# A minibinder against a Capitella teleta glycolipid transfer protein domain

The surface covered by this binder was mostly helical and came from two stretches of the target, a glycolipid transfer protein domain-containing protein from Capitella teleta. It combined exposed hydrophobic side chains with a few charged ones, and the 63-residue minibinder lay across it using its second and third helices.

Target sequence: MASCIISTVELLGKAFTPVKSDISQNIQKLERIYITDHEKYSEFRPILQDEIERNLTREKNSATNSLLWLKRALQFIACLLDQIVKDEVKEEPSESIVPFCLVAYENALKRYHGWMIQKVFQVLIKVAPRKKDLLRTLANGEECTDSQVVADMEPYVSLLNANINSVHNLLASMNLNFDDRV

Starting binder: DYILRRILSLRGKISPFTYRRLLHLYHVIMERRARLGPGDPETRQLIREIRDVADENWRAVNN

Predicted structure:
């Protein structure tokens, strides 16, 4: 899962390099603690309980904070890809992913960002690649059609949603779904 | 360059999270300008927008 997330953010282009770097650092912190997949998130429970008892849950390098931002990153990617999948079946699919990025940002990240970073992201989203360029990058030189690339996204979106639900349920069960802004 | 100077002046005055993203975004837009030329309408709009964001941040920390 982790490598797929990083690869997906790389497809958004060089403008998202700092976002990719932050996501990668959060994943590495979790991997140093434990190797993760969507069915193994409950294995973080003892670590999170220790953080609660030591009052470390809000620390920048905590497993709690890393899981919060991992969930938010997964939510952004899942929302973006889900919109691409649903748009592809329309009679006139969009050539731009900018509207999809804006919706994904609103749903997954905006409430956790202060006003200044929100303004930066509004410009950042506008430098996202065109949908066709994104899909050809995902094809990675293979001869599959853009429609086949989009069809392969559907099981990936399902996997992302399963991971989102697992992380959310873990954090909710421990009252750790914080809303702090950056 | 005016925009770059404005962004660099924000170091230490805005969150490092915002600063790194703003500075990186500026460089990406300037690379686009170099590749597509100064007359590209989308790039000119992006330059106006990042200038506005840099100015808004500057005003916020200097008031």

On the target, one stretch ran from Lys14 to Asp22 and the other from Trp115 to Val127. All structures and effects described here came from computation, and none from experiment. Each step made one or two swaps in the binder and was compared with the baseline, meaning the best design up to that point.

## Helix 3 beside the target's Trp115

Step 1 made Q45R + N57F, and the modelled interface improved. The binder's Asn57 had rested against only the target's Met116, whereas Phe57 reached Trp115, Met116, Lys119 and Val120, although the binder's Val53 lost its contacts with the last two. Position 45 had no stable contact either way. A ring covering this largely nonpolar patch is the likely explanation, but the swaps were not tested separately. Both entered the baseline.

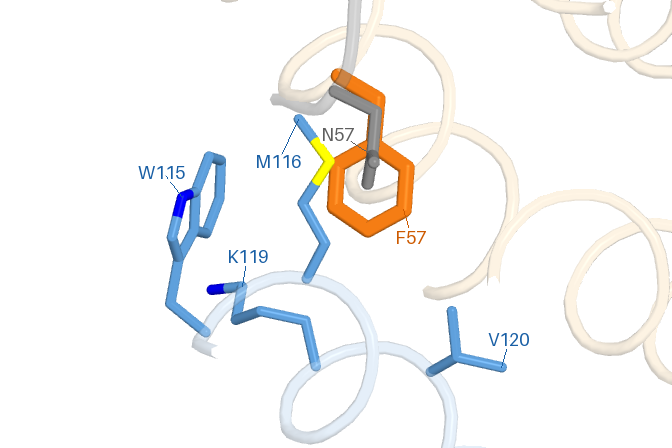
N57F with the target's Trp115, Met116, Lys119 and Val120, showing the old side chain in gray, the new in orange and target residues in blue. Each close-up shows one of several predicted models, with close polar atoms joined by dashes; the text counts only contacts that most of the models share.

## Helix 2 and the target's Asp22 and Leu124

Step 2, R21E, was far inferior by the score. The binder's Arg21 had formed a salt bridge with the target's Asp22, and with glutamate there the complex could not be modelled reliably. Placing one carboxylate near another probably turned attraction into repulsion.

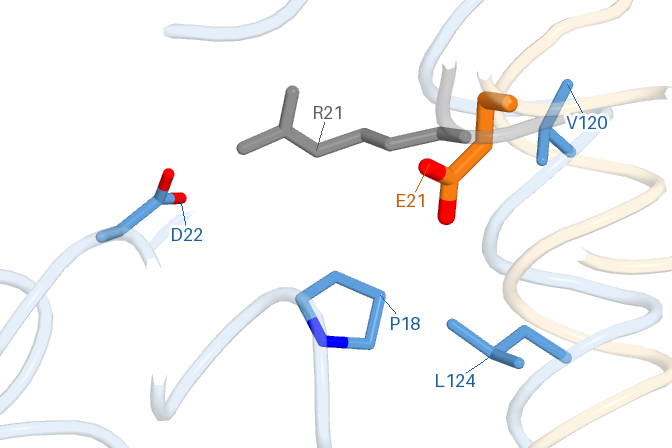
R21E laid onto the earlier design's pose, with the target's Pro18, Asp22, Val120 and Leu124.

With L25Q in step 3, the modelled interface deteriorated sharply. The binder's Gln25 still lay against the target's Val123 and Leu124, as leucine had, while the binder's Glu49 lost touch with Val123. The cost presumably came from burying a polar amide against side chains that cannot hydrogen bond to it.

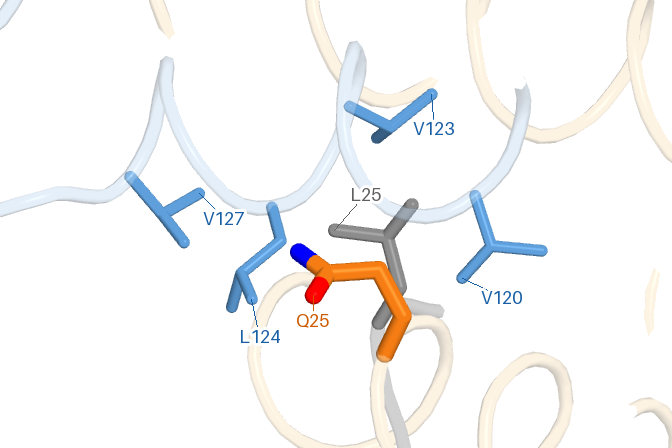
L25Q with the target's Val120, Val123, Leu124 and Val127.

## Contacts along the target's Trp115 to Lys126 helix

Step 4 combined T18A + E49W and was inferior by the score. At binder position 18, alanine kept threonine's contact with the target's Ile117 but no longer reached Met116. At position 49, tryptophan still touched the target's Val123 and Lys126 but could not replace glutamate's salt bridge to that lysine. Either loss could have contributed.

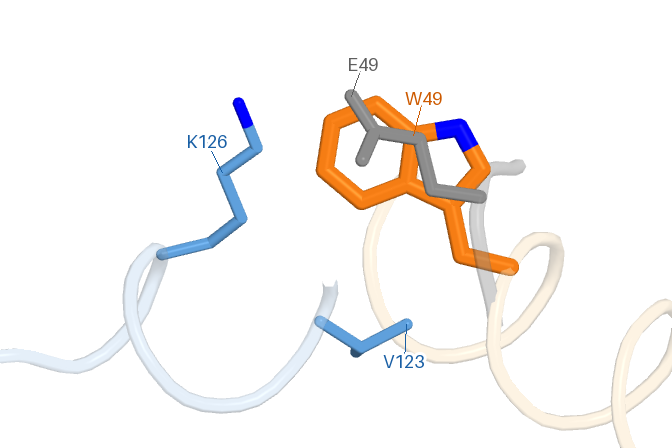
E49W with the target's Val123 and Lys126.

Step 5 was F57P, and the modelled interface deteriorated severely. The binder's Phe57 had covered the target's Trp115, Met116, Lys119 and Val120, and proline held on to none of them. The binder's Ala60 also left Trp115, though its Val53 regained Lys119. Proline lacks the backbone NH that a helix needs, so local distortion may have compounded the loss of the ring.

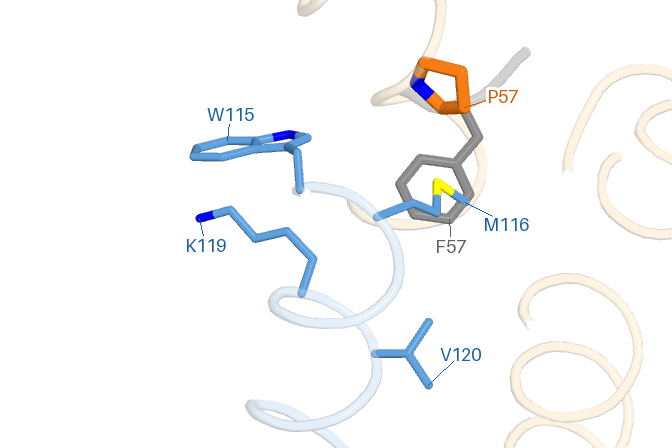
F57P with the target's Trp115, Met116, Lys119 and Val120.

## Side chains on both helices

F17Y + L25Y, in step 6, proved far inferior by the score. The binder's Phe17 had no stable contact in the baseline model, while Tyr17 hydrogen bonded to the target's Asp22 and touched Ile117. The binder's Tyr25 kept Leu124, gave up Val123, and reached the target's Ala15, Pro18 and Val120, with a hydrogen bond to the Ala15 backbone. These added contacts do not explain the result, though a large, polar-tipped ring may have fitted poorly in the leucine's place.

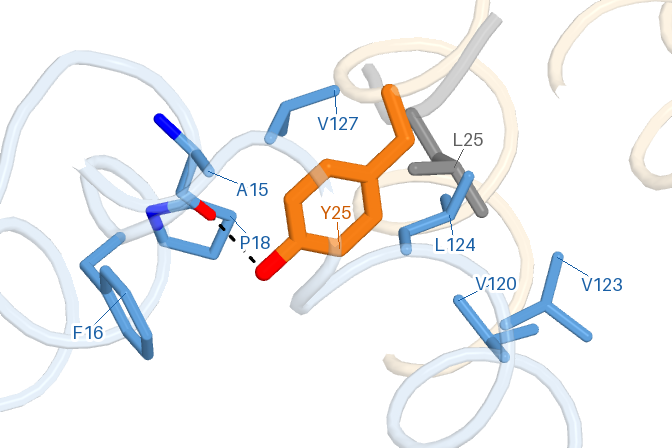
L25Y with nearby target residues, including Ala15, Pro18, Val120, Val123 and Leu124.

Step 7 tried Y19F + F57I, which left the score about level. Binder position 19 had no lasting contact with either ring. Ile57 retained the target's Trp115 and Met116 but not Lys119 or Val120, which were picked up by the binder's Val53 and Leu25, respectively. Neighbors apparently compensated for the smaller hydrophobic side chain. The baseline kept Tyr19 and Phe57.

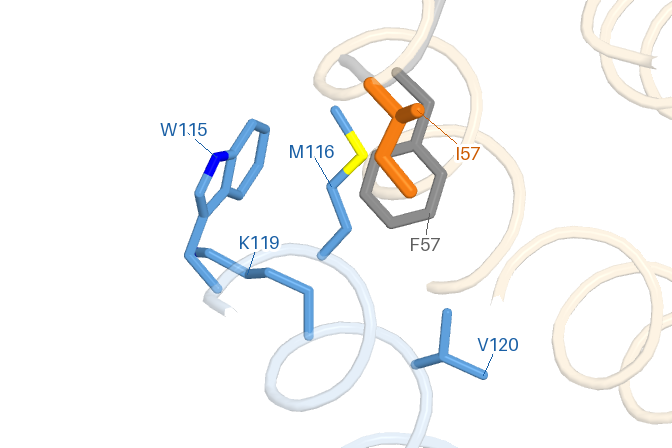
F57I with the target's Trp115, Met116, Lys119 and Val120.

In step 8, R21E + V53I made the modelled interface deteriorate greatly. The binder's Arg21 had paired with the target's Asp22, and its Val53 had only grazed Lys119, Val120 and Val123. The variant gave no dependable pose. Since R21E alone had done the same, this says little about isoleucine at 53.

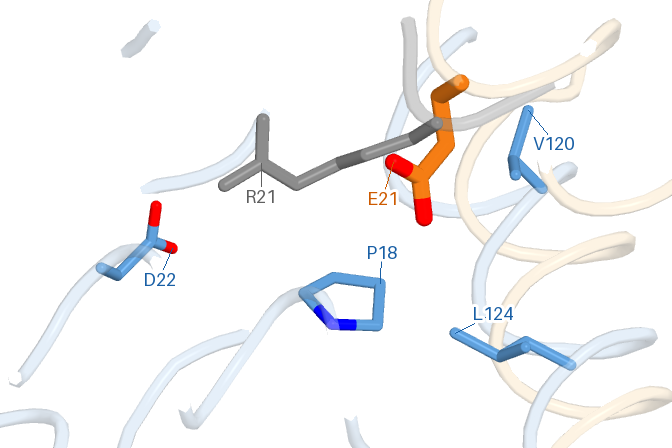
R21E placed on the earlier design's pose, beside the target's Pro18, Asp22, Val120 and Leu124.

## Around the target's Val123 and Lys126

Step 9, E42R, made no real difference to the score. The binder's Glu42 had just brushed the target's Lys126, and arginine formed a hydrogen bond to that residue's backbone. An exposed bond at the rim competes with water, which may be why it added so little. The swap was not kept.

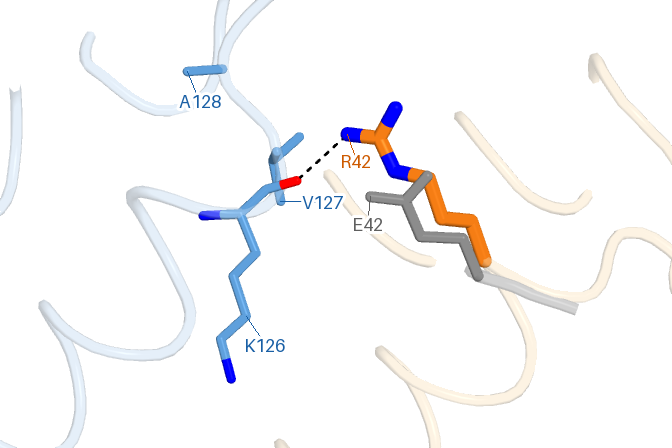
E42R with the target's Lys126, Val127 and Ala128.

Step 10 introduced E49L + E56P, a pair far inferior by the score. The binder's Glu49 had touched the target's Val123 and formed a salt bridge with Lys126, while its Glu56 had touched Trp115 and formed one with Lys119. No trustworthy pose emerged for the variant. Both charge pairs were removed and a proline entered helix 3, so the cause cannot be narrowed down.

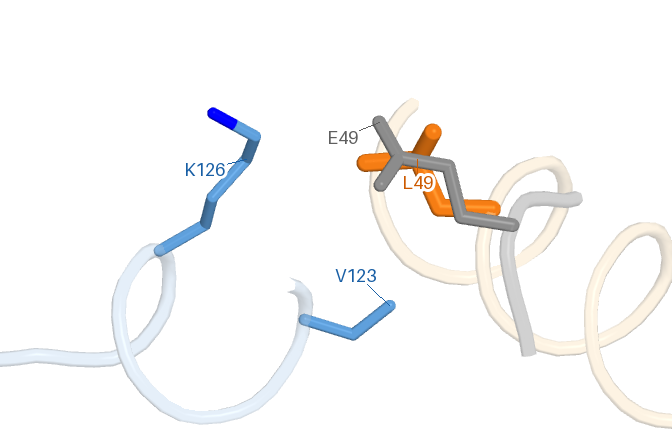
E49L with the target's Val123 and Lys126.

After L25V + E42D in step 11, the modelled interface was essentially as good as before. The binder's Val25 preserved leucine's contacts with the target's Val123 and Leu124, and the shorter Asp42 fell away from Lys126. The binder's Glu49 lost Val123, as it had with L25Q, which suggests that polarity was the problem in that earlier step. The baseline stayed as it was.

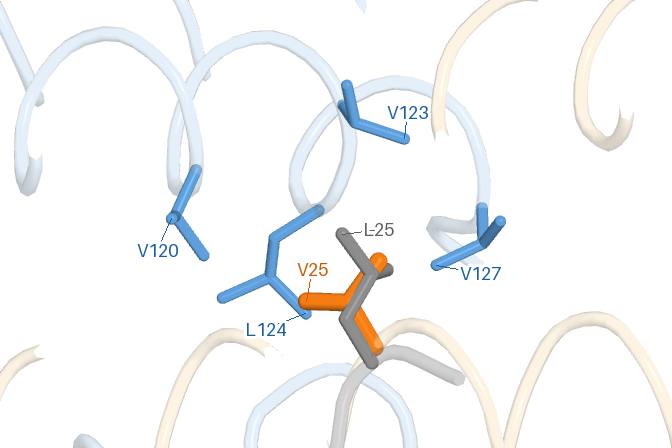
L25V with the target's Val120, Val123, Leu124 and Val127.

Step 12 made R45F, and the score hardly moved. The binder's Arg45 had no consistent partner, whereas Phe45 settled against the target's Lys126. The binder's Glu49 stopped packing against that lysine, so one contact seems to have replaced another. Arg45 remained.

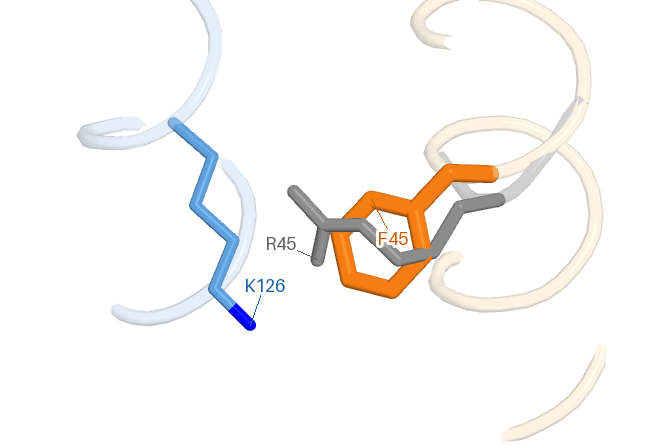
R45F with the target's Lys126.

## The two ends of the target's Trp115 to Lys126 helix

F57Y + V61E followed in step 13, and the modelled interface deteriorated markedly. The binder's Tyr57 kept the target's Trp115, Met116 and Val120 and hydrogen bonded to the Met116 backbone, while Lys119 passed to the binder's Val53. Position 61 only skimmed Met116, as either valine or glutamate. The contacts changed too little to explain so large a drop, although both swaps brought polar groups to a greasy patch.

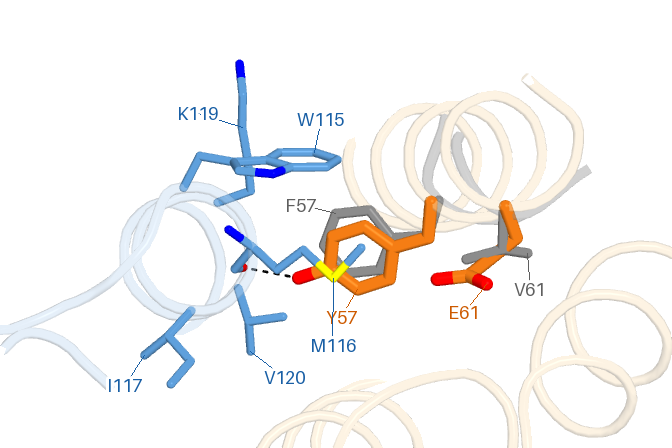
F57Y + V61E with the target's Trp115, Met116, Ile117, Lys119 and Val120.

Step 14, E42Q + E49W, came out inferior by the score. The binder's Gln42 remained as marginal to the target's Lys126 as glutamate had been. Trp49 again touched the target's Val123 and Lys126 without a salt bridge. With the same outcome now seen beside two different partner swaps, replacing the glutamate at 49 looks like the common cause.

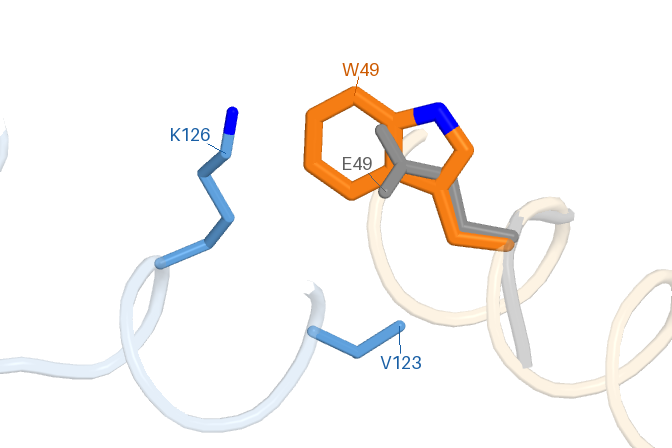
E49W beside the target's Val123 and Lys126.

## Helix 2 between the two target stretches

Step 15 paired T18Q + L25F and was far inferior by the score. The binder's Thr18 had sat against the target's Met116 and Ile117, and its Leu25 against Val123 and Leu124. The variant could not be placed with confidence. Both replacements were larger, so crowding is plausible, but neither can be singled out.

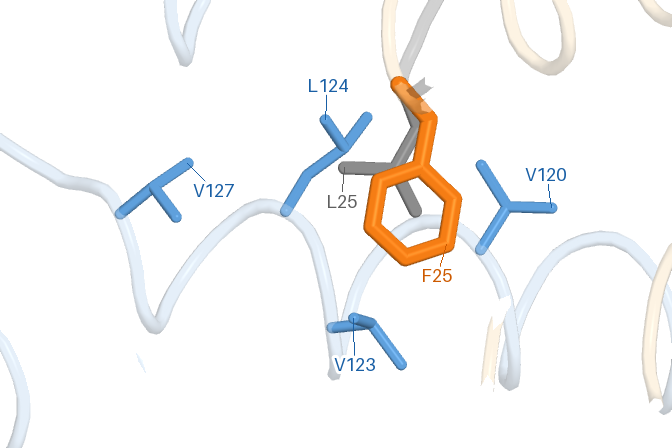
L25F with the target's Val120, Val123, Leu124 and Val127.

With R21K in step 16, the modelled interface improved. The binder's Lys21 gave up arginine's salt bridge to the target's Asp22 and only lightly touched the target's Pro18, Lys20, Ser21 and Val120. Meanwhile, the binder's Leu25 gained Val120. The contacts do not fully explain the gain, though lysine may have let the helix settle better. The salt bridge was evidently dispensable, and Lys21 joined the baseline.

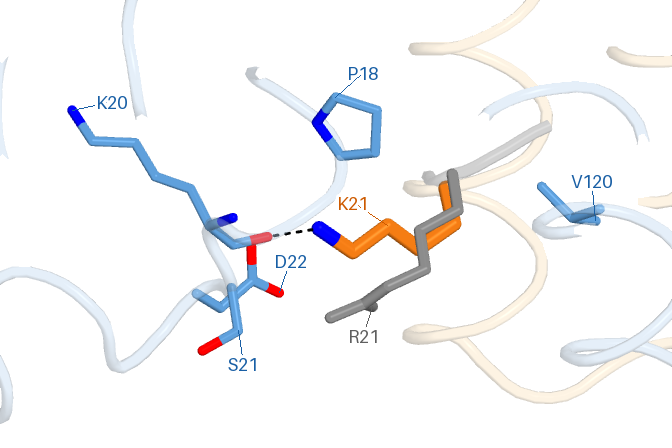
R21K with the target's Pro18, Lys20, Ser21, Asp22 and Val120.

Step 17 made K21Y + E42D, which was superior by the score. Where lysine had made only glancing contacts, the binder's Tyr21 nestled against the target's Pro18, Val19, Asp22, Ile117 and Phe121, hydrogen bonding to Asp22 and the Pro18 backbone. The binder's Asp42 lost glutamate's faint contact with Lys126.

Nearby, the binder's His24 gained contact with the target's Ala15 and a hydrogen bond to the Lys14 backbone, and its Val28 also reached Lys14. In exchange, the binder's Thr18, Leu25 and Val28 let go of the target's Ile117, Val120 and Val127, respectively. Tyrosine spanning both target stretches is the likelier source of the gain, though it was never tested alone. Both swaps were kept.

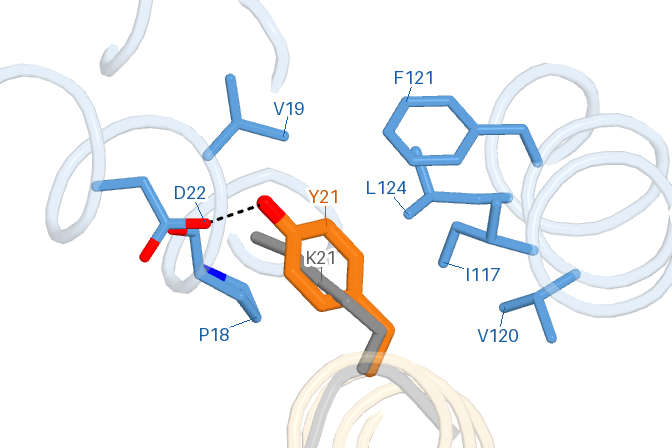
K21Y with the target's Pro18, Val19, Asp22, Ile117, Val120, Phe121 and Leu124.

## What this target wants from a binder

The best design overall carried R21Y + E42D + Q45R + N57F. It was far superior to the starting binder by the score, and its interface was predicted with confidence.

Final binder: DYILRRILSLRGKISPFTYRYLLHLYHVIMERRARLGPGDPDTRRLIREIRDVADEFWRAVNN

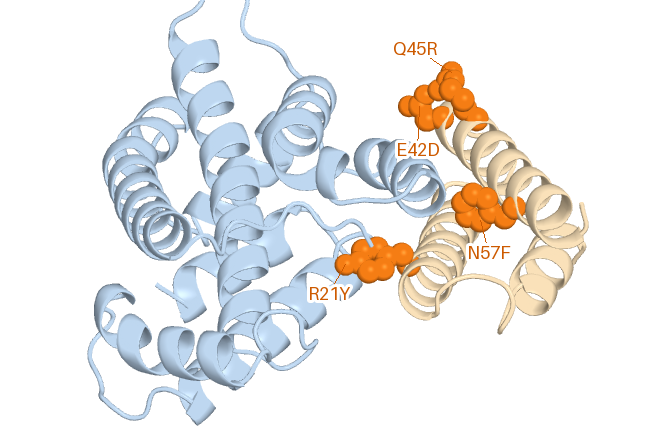
The final complex, with the target in pale blue, the binder in pale orange and side chains that differ from the start as orange spheres.

The predictions favor a binder anchored at positions 21, 25 and 57. At 21, the best design had tyrosine, whose ring can cover the target's Pro18, Ile117 and Phe121 while its hydroxyl finds polar partners. At 25, they favor an aliphatic side chain against the target's Val123 and Leu124, either leucine or apparently valine. At 57, they favor a nonpolar one on the target's Trp115 and Met116, with phenylalanine or apparently isoleucine serving.

Around these anchors, the models support keeping the binder's Glu49 opposite the target's Lys126. The binder's Glu56 and Arg20 also formed salt bridges, with the target's Lys119 and Asp22, but neither was tested on its own. Binder positions 42 and 45 appeared tolerant and contributed little.

The predictions argue against glutamate at 21, glutamine at 25 and proline in the contacting part of helix 3. On the weaker evidence of paired swaps, they also disfavor aromatic rings at 25, tryptophan at 49 and added polarity around 57 and 61.